Side-chain swaps in a nanobody against a Saccharopolyspora acyl carrier protein

Target, the acyl carrier protein (possibly a single domain of it): MTEAIPREIDARLAEFVRSQWRDDSTLVEVGIDSLTAVRIVVGLLPDDDAEIDAARLGGIRTVGQFRQWLRDLLSEQAGVAR

Starting nanobody: EVQLAESGGGLVEPGGSLRLSCAASGRGGIIILMGWGRQAPGKQRELVATIAIDGTYYYVDSVKGRFTISRDNAKNTVYLQMNSLKPEDTAVYYCNALALLPRGIFNLSWGQGTQVTVSS

This is the structural model for those sequences.
């Protein structure tokens, strides 16, 4: 599928990030803490129960890394049973 | 393994109020985030509001100033006070909960839903 996932991710980020950001912006400087990150995830997975492996989140420092983690997460969570 | 039970939906006239409740039960980790989503006919479910274990909250722009989320941590219960209701708020409202499990796993669960209808 084409660009729907990246566009949806960026829309959810824009709802929580108060300033302009780049992929090399740190999560700290844009205000994405752990709770904000999980709120963004919940906004992206509204239809189904899910298990979310956030162990890698502790090693993510930048918005670009976070966007990639969200893309991976959405690819892995497709079709989760409820 | 978290089970969610919503209540408080109903039929109300425009401008009216409703209060939704959702109790969480069952085996699981610590419930770090609870909230509400809604699904209008023919649309995808959208996030409405969330509240974390530390009391911080988020609202979607369309409900700010009209809806208030609150949480009773001792009862694992989340509430949504809905004031100044509009026909466009008509939807099935679903409770959600995010539990922290071992090894950095979060479990997201949704309830069965409660119908809110705003109509003359």
């Amino acid at each position: 599928m084409t660009e729907a996932i990246p566009r949806e991710i960026d829309a959810r980020l824009a709802e929580f990030v108060r300033s302009q950001w780049r992929d090399d912006s740190t999560l700290v400087e844009v205000g994405i803490d752990s709770l904000t990150a999980v709120r963004i995830v919940v906004g992206l997975l509204p239809d189904d129960d899910a298990e979310i492996d956030a162990a890698r989140l502790g090693g993510i420092r930048t918005v670009g890394q976070f966007r990639q983690w969200l893309r991976d997460l959405l690819s892995e969570q497709a079709g989760v049973a409820r | 393994e978290v089970q969610l039970a919503e209540s408080g939906g109903g039929l109300v006239e425009p401008g009216g109020s409703l209060r939704l409740s959702c109790a969480a039960s069952g085996r699981g980790g610590i419930i770090i985030l609870m909230g509400w989503g809604r699904q209008a006919p023919g649309k995808q479910r959208e996030l409405v509001a969330t509240i974390a274990i530390d009391g911080t909250y988020y609202y979607v722009d369309s409900v700010k100033g009209r809806f208030t989320i609150s949480r009773d941590n001792a009862k694992n219960t989340v509430y949504l006070q809905m004031n100044s209701l509009k026909p466009e708020d008509t939807a099935v409202y679903y409770c959600n909960a995010l539990a922290l499990l071992p090894r950095g796993i979060f479990n997201l669960s949704w309830g069965q839903g409660t119908q809110v209808t705003v109509s003359s």

The site combines a helical face of the target (Phe16, Leu35, Val38, Arg39, Val42) with an acidic loop and strand running from Pro46 to Ala54. The binder's CDR1 and CDR2 began against the helices, with CDR3 along the strand. Both chains are numbered sequentially, with no antibody scheme, and every swap is in the binder. All structures and binding effects here were computed, not measured.

Candidate 1 made Tyr57→Trp, Ile105→Leu, Leu108→Arg and Ser109→Arg in the starting design. Tyr57 and Ser109 grazed target Arg39 and Asp49, respectively. Ile105 lay against target Glu51 and Asp53, while Leu108 touched target Val42 and made a backbone hydrogen bond with Ala50. Predicted binding worsened sharply, and the model could not place the binder reliably. Putting charged arginine against hydrophobic Val42 may have been costly, though no swap was isolated.

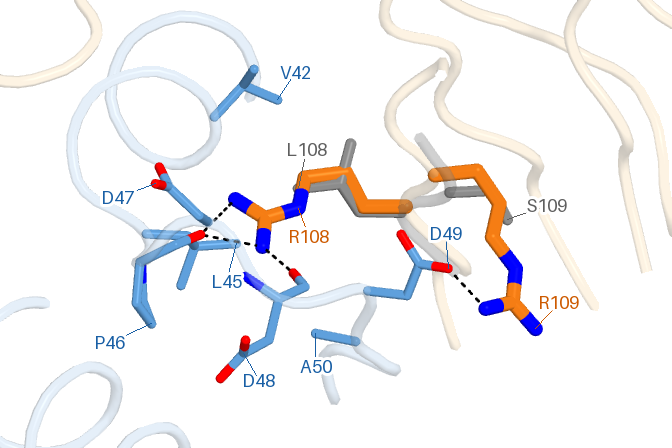
Leu108→Arg and Ser109→Arg near target Val42 and Asp49, with old side chains gray, new ones orange and target residues blue. Here and below, any dashes link polar atoms that lie close in one sampled model; the discussion ignores those that don't recur across predictions.

Candidate 2 tried Tyr57→Phe, at the edge of target Arg39, and Phe106→Tyr. Phe106 rested on target Val38 and Ala54, its backbone paired with Ile52. The variant was predicted to bind about as tightly as the starting design, which was retained. The contacts were unchanged, suggesting that neither the removed hydroxyl nor the added one mattered much.

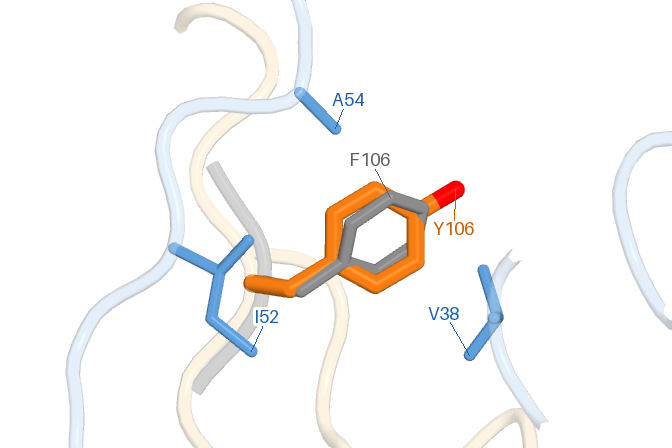
Phe106→Tyr beside target Val38, Ile52 and Ala54.

Candidate 3 paired Leu33→Arg with Tyr58→Ile. Leu33 leaned on target Arg39, and Tyr58 on target Phe16. Together, the swaps appeared strongly unfavorable for predicted binding, and no dependable complex emerged. Repulsion between the arginines or loss of the ring against Phe16 could be responsible.

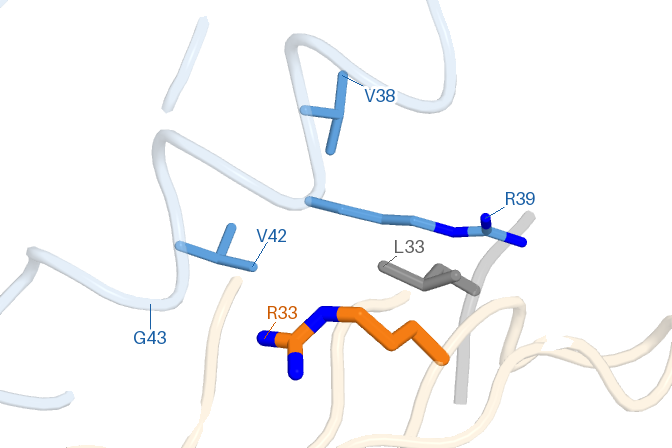
Leu33→Arg near target Val38, Arg39 and Val42.

Candidate 4 combined Leu33→Phe, Asp54→Ser, Tyr58→Phe and Ile105→Leu. The old residues met target Arg39, Leu35 (lightly), Phe16 and the Glu51/Asp53 pair, respectively. Modelled binding worsened, and the pose was uncertain. Most of these swaps were chemically mild, and the contacts do not explain the loss.

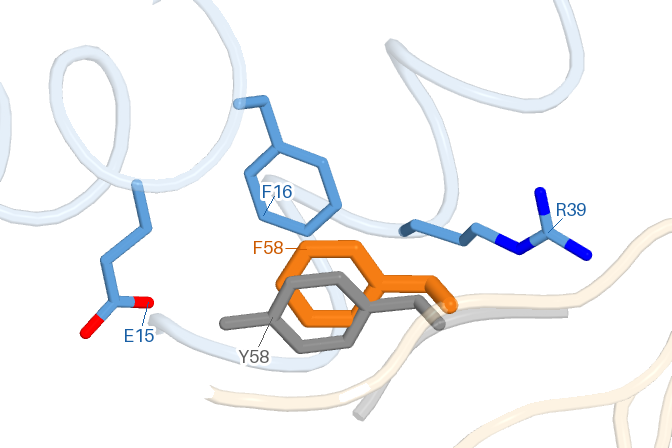
Tyr58→Phe near target Glu15, Phe16 and Arg39.

Candidate 5 carried Thr50→Tyr, Tyr57→Phe, Tyr58→Phe and Leu98→Lys. Thr50 hydrogen-bonded to target Arg39, which Tyr57 skimmed, while Tyr58 touched target Phe16 and Leu98 target Val38. This variant was expected to bind far less tightly than the starting design, with no trustworthy pose. Tyrosine may have been too bulky to replace threonine's hydrogen bond, and lysine is a poor partner for valine.

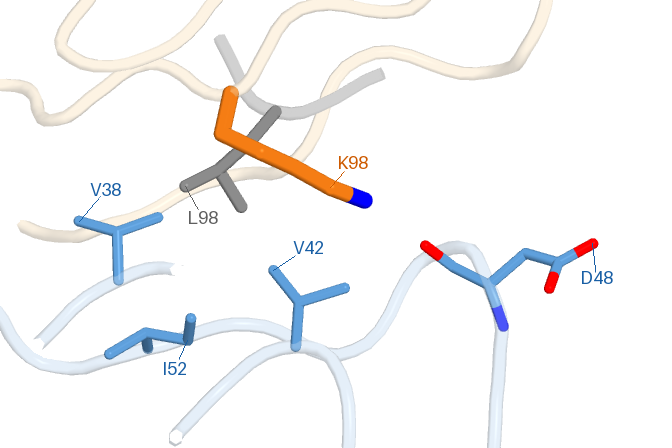
Leu98→Lys near target Val38, Val42 and Ile52.

Candidate 6 made Leu33→Val, Thr50→Arg, Thr56→Asp and Tyr57→Lys. All the old residues bordered target Arg39, with both threonines hydrogen-bonded to it. As a set, the swaps appeared to disfavor binding heavily in the prediction, leaving the complex unresolved. Aspartate can pair with arginine, but the new positive charges nearby may have outweighed any benefit.

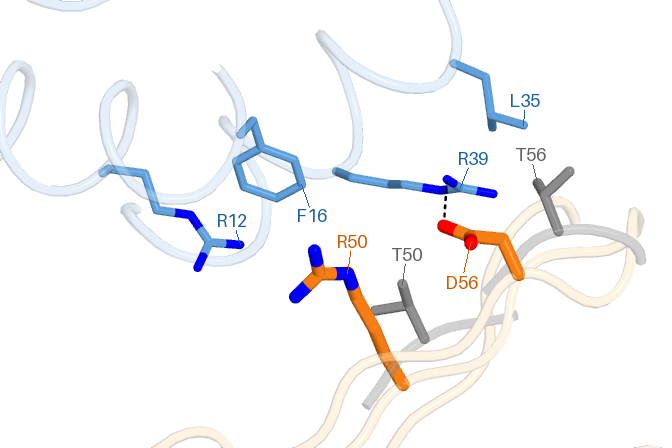
Thr50→Arg and Thr56→Asp near target Phe16, Leu35 and Arg39.

Candidate 7 tried Leu33→Phe, Asp54→Tyr, Thr56→Ile and Leu98→Gly. Leu33 and Thr56 engaged target Arg39, Asp54 brushed target Leu35, and Leu98 covered target Val38. Computed binding fell steeply, with no convincing placement. Isoleucine lacks threonine's hydrogen-bonding hydroxyl and glycine has no side chain to cover Val38, so either could have contributed.

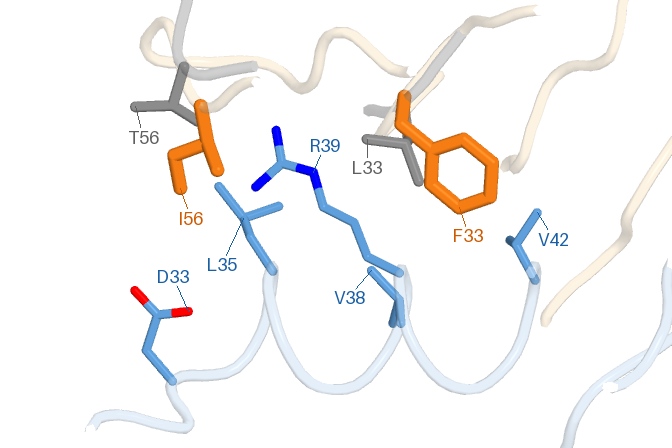
Thr56→Ile and Leu33→Phe near target Leu35, Val38 and Arg39, with the variant laid onto the earlier design's pose.

Candidate 8 had only Ile51→Pro, at a position in marginal contact with target Arg39. It was predicted to bind much more weakly than the starting design, and its pose was unreliable. Proline removes a backbone NH and restricts the chain, so it probably distorted the strand carrying neighboring binder Thr50 and Ala52.

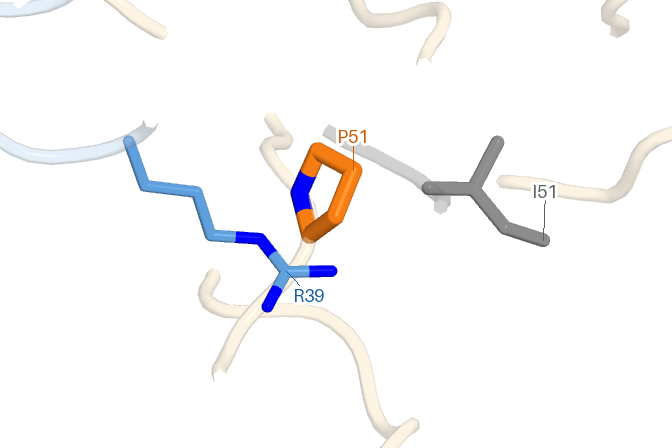
Ile51→Pro near target Arg39, with the variant laid onto the earlier design's pose.

Candidate 9 combined Leu33→Phe, Asp54→Met, Gly104→Phe and Phe106→Asn. Leu33 touched target Arg39 and Asp54 grazed target Leu35. Gly104 and Phe106 paired through their backbones with target Ala54 and Ile52, and the Phe106 ring covered Val38 and Ala54. Taken together, the swaps appeared to disfavor modelled binding, and no firm pose resulted. Polar asparagine may have suited that hydrophobic patch poorly, although Leu33→Phe was also shared with candidates 4 and 7.

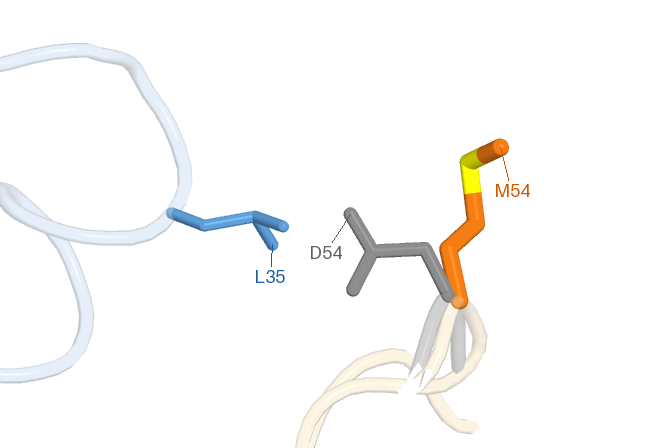
Asp54→Met near target Leu35, with the variant laid onto the earlier design's pose.

Candidate 10 made just Phe106→Leu, replacing the ring on target Val38 and Ala54. Predicted binding improved, making this the best design so far. Leucine kept the backbone bond to target Ile52 and the Ala54 contact, but no longer reached Val38. The contacts alone do not explain the gain; perhaps a smaller hydrophobic side chain let the strands sit together more comfortably.

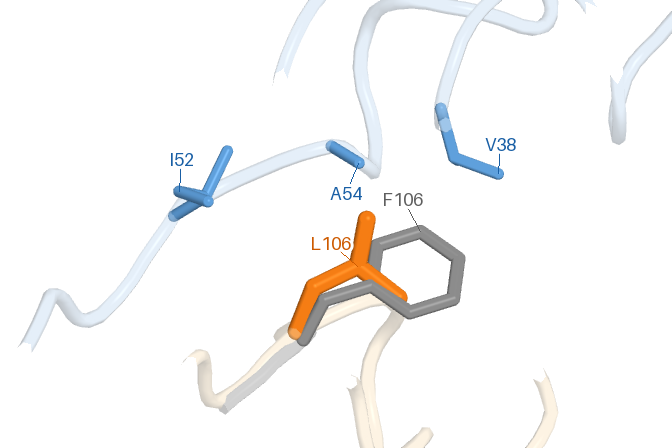
Phe106→Leu beside target Val38, Ile52 and Ala54.

Candidate 11 added Tyr58→Trp and Gly104→Phe. Tyr58 lay on target Phe16, and Gly104 now had backbone bonds to target Ala54 and Ala55. The variant was expected to bind more tightly than the best design so far, and both swaps were carried forward. Trp58 reached target Arg39 as well as Phe16. Phe104 kept the Ala54 bond and traded the Ala55 bond for side-chain contact. Either ring may have helped by burying more surface.

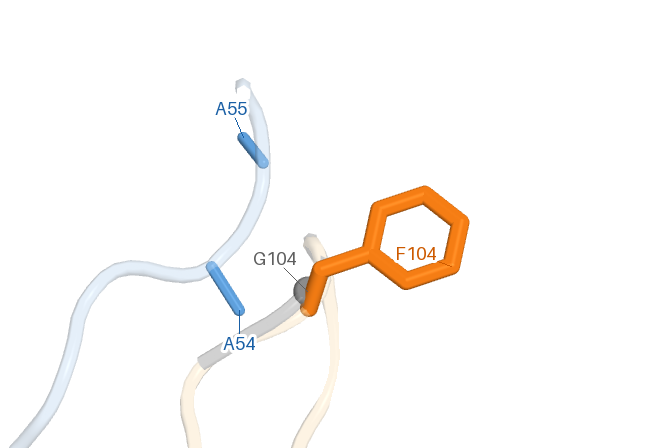
Gly104→Phe beside target Ala54 and Ala55.

Candidate 12 tried Tyr57→Asn and Ser109→Gly, whose old side chains only skirted target Arg39 and Asp49, respectively. The pair appeared very unfavorable for computed binding, and the binder could not be placed with confidence. Such faint contacts do not account for this, though glycine might have loosened the base of CDR3.

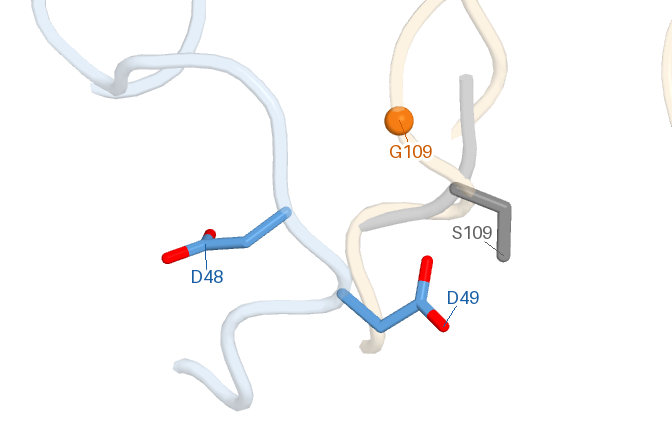
Ser109→Gly near target Asp48 and Asp49.

Candidate 13 made only Phe104→Asp, where the ring rested on target Ala55 and the backbone bonded to Ala54. Predicted binding worsened. Aspartate kept both contacts, but others shifted. Binder Asn107 gained hydrogen bonds to target Asp49 and Ala50, and Leu108 a backbone bond to Asp49. Binder Trp110 lost its bond to Asp49, and Arg45 its contact with target Asp47. A negative charge probably suited this acidic stretch less well than a hydrophobic ring.

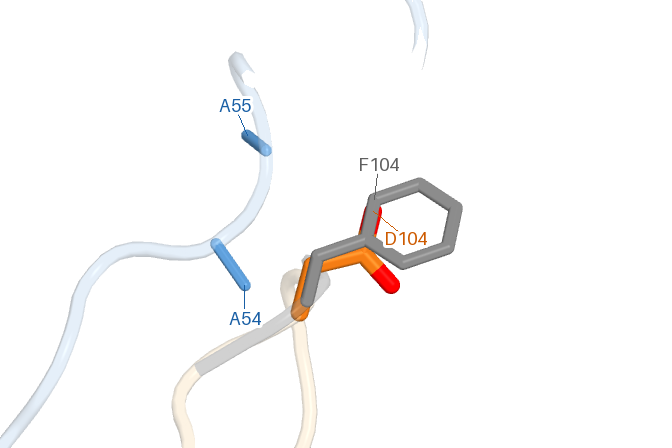
Phe104→Asp beside target Ala54 and Ala55.

Candidate 14 paired Tyr57→Thr, at the fringe of target Arg39, with Trp58→Tyr, which replaced the ring spanning target Phe16 and Arg39. It was predicted to bind about as tightly as the best design so far and was not adopted. The new residues kept those contacts, although binder Leu47 lost touch with target Val42. Either ring seemed adequate at 58, hinting that Phe104 mattered more in candidate 11.

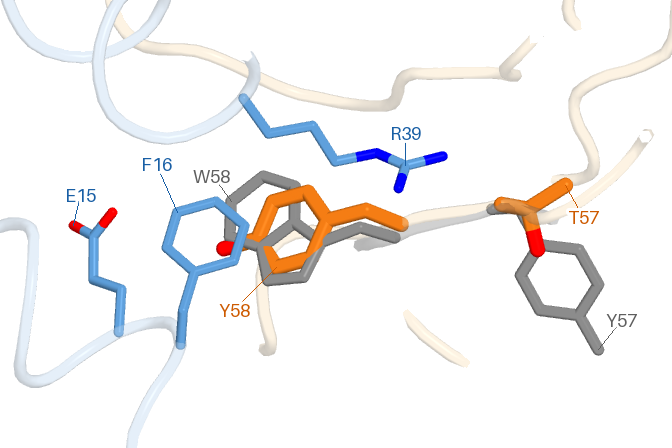
Trp58→Tyr and Tyr57→Thr near target Glu15, Phe16 and Arg39.

Candidate 15 carried Thr50→Ile, Tyr57→Arg, Leu101→Ala and Leu108→Lys. Thr50 lay against and hydrogen-bonded to target Arg39, while Tyr57 and Leu101 brushed target Arg39 and Glu51, respectively. Leu108 sat among target Val42, Leu45 and Ala50, its backbone bonded to Ala50. Collectively, the swaps appeared to disfavor predicted binding strongly, with no credible pose. Losing Thr50's hydroxyl and putting charge at 108 were plausible causes, echoing candidates 5 and 1.

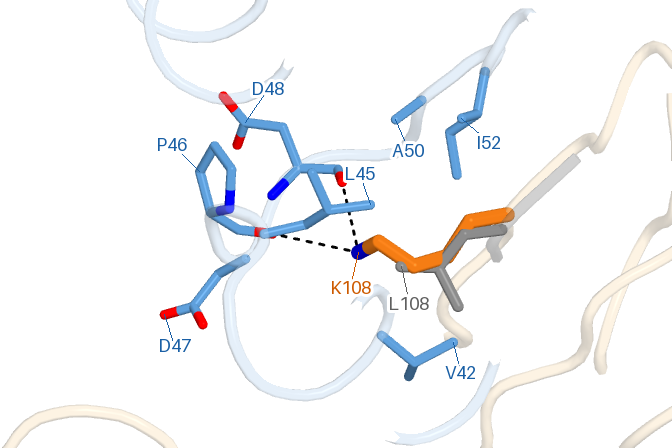
Leu108→Lys near target Val42, Leu45 and Ala50.

Candidate 16 made Thr56→Asn, Leu98→Val, Asn107→His and Leu108→Ile. Thr56 hydrogen-bonded to target Arg39, Leu98 touched target Val38 and Val42, Asn107 grazed target Ala50, and Leu108 contacted target Val42, Leu45 and Ala50. Modelled binding improved, and all four swaps were kept. Asn56 preserved the Arg39 bonds and reached target Leu35, while His107 lay against target Glu51 and hydrogen-bonded to it. Val98 retained only Val38, and Ile108 kept Val42 and the Ala50 backbone bond. Binder Thr50 and Leu106 lost side-chain packing with target Arg39 and Ile52, respectively. The new contacts may have outweighed these losses, but no single swap can be credited.

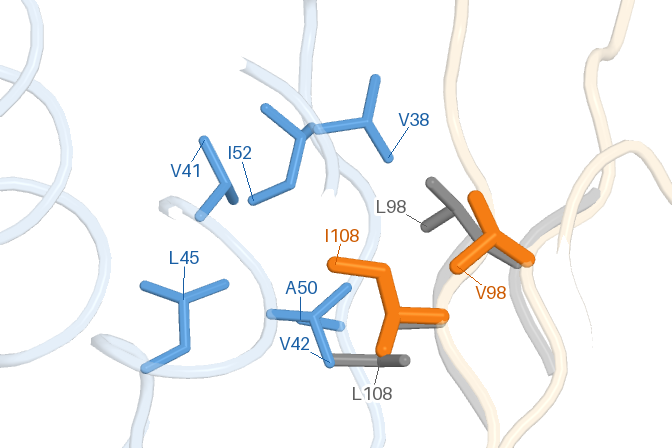
Leu108→Ile and Leu98→Val near target Val38, Val42, Leu45 and Ile52.

Candidate 16 was the overall best, with a confidently modelled interface and far better predicted binding than the start: EVQLAESGGGLVEPGGSLRLSCAASGRGGIIILMGWGRQAPGKQRELVATIAIDGNYWYVDSVKGRFTISRDNAKNTVYLQMNSLKPEDTAVYYCNAVALLPRFILHISWGQGTQVTVSS

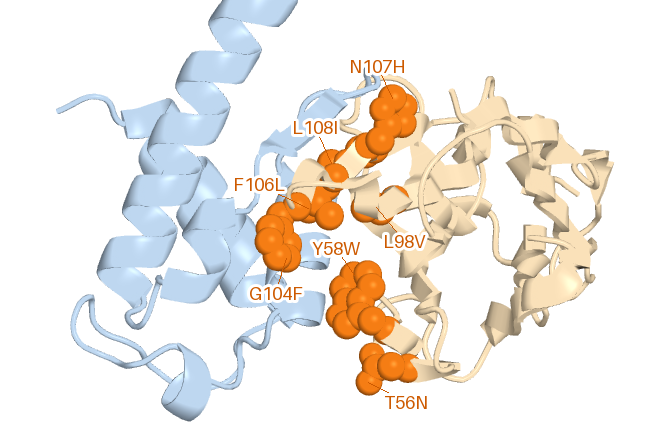
The final complex, with the target pale blue, the binder pale orange and side chains that differ from the start as orange spheres.

The predictions favor a CDR3 whose backbone at 104, 106 and 108 pairs with target Ala54, Ile52 and Ala50. Hydrophobic side chains at binder 98, 106 and 108 cover target Val38, Ala54 and Val42, with leucine preferred to an aromatic ring at 106. Phenylalanine at 104 suits target Ala55, and histidine at 107 offers target Glu51 a hydrogen bond.

Around target Arg39, the favored arrangement is binder Leu33, small neutral hydrogen-bonding residues at 50 and 56, and tyrosine or tryptophan at 58 reaching to target Phe16. In the final model, binder framework residues Arg45 and Asp61 added salt bridges to target Asp47 and Arg18, though neither position was varied.

The clearest things to avoid are proline at 51 and aspartate at 104, each tested alone. The predictions also argue against positive charge beside target Arg39 or at binder 98 and 108, and against replacing Leu33 or Thr50, but that evidence comes only from combined swaps.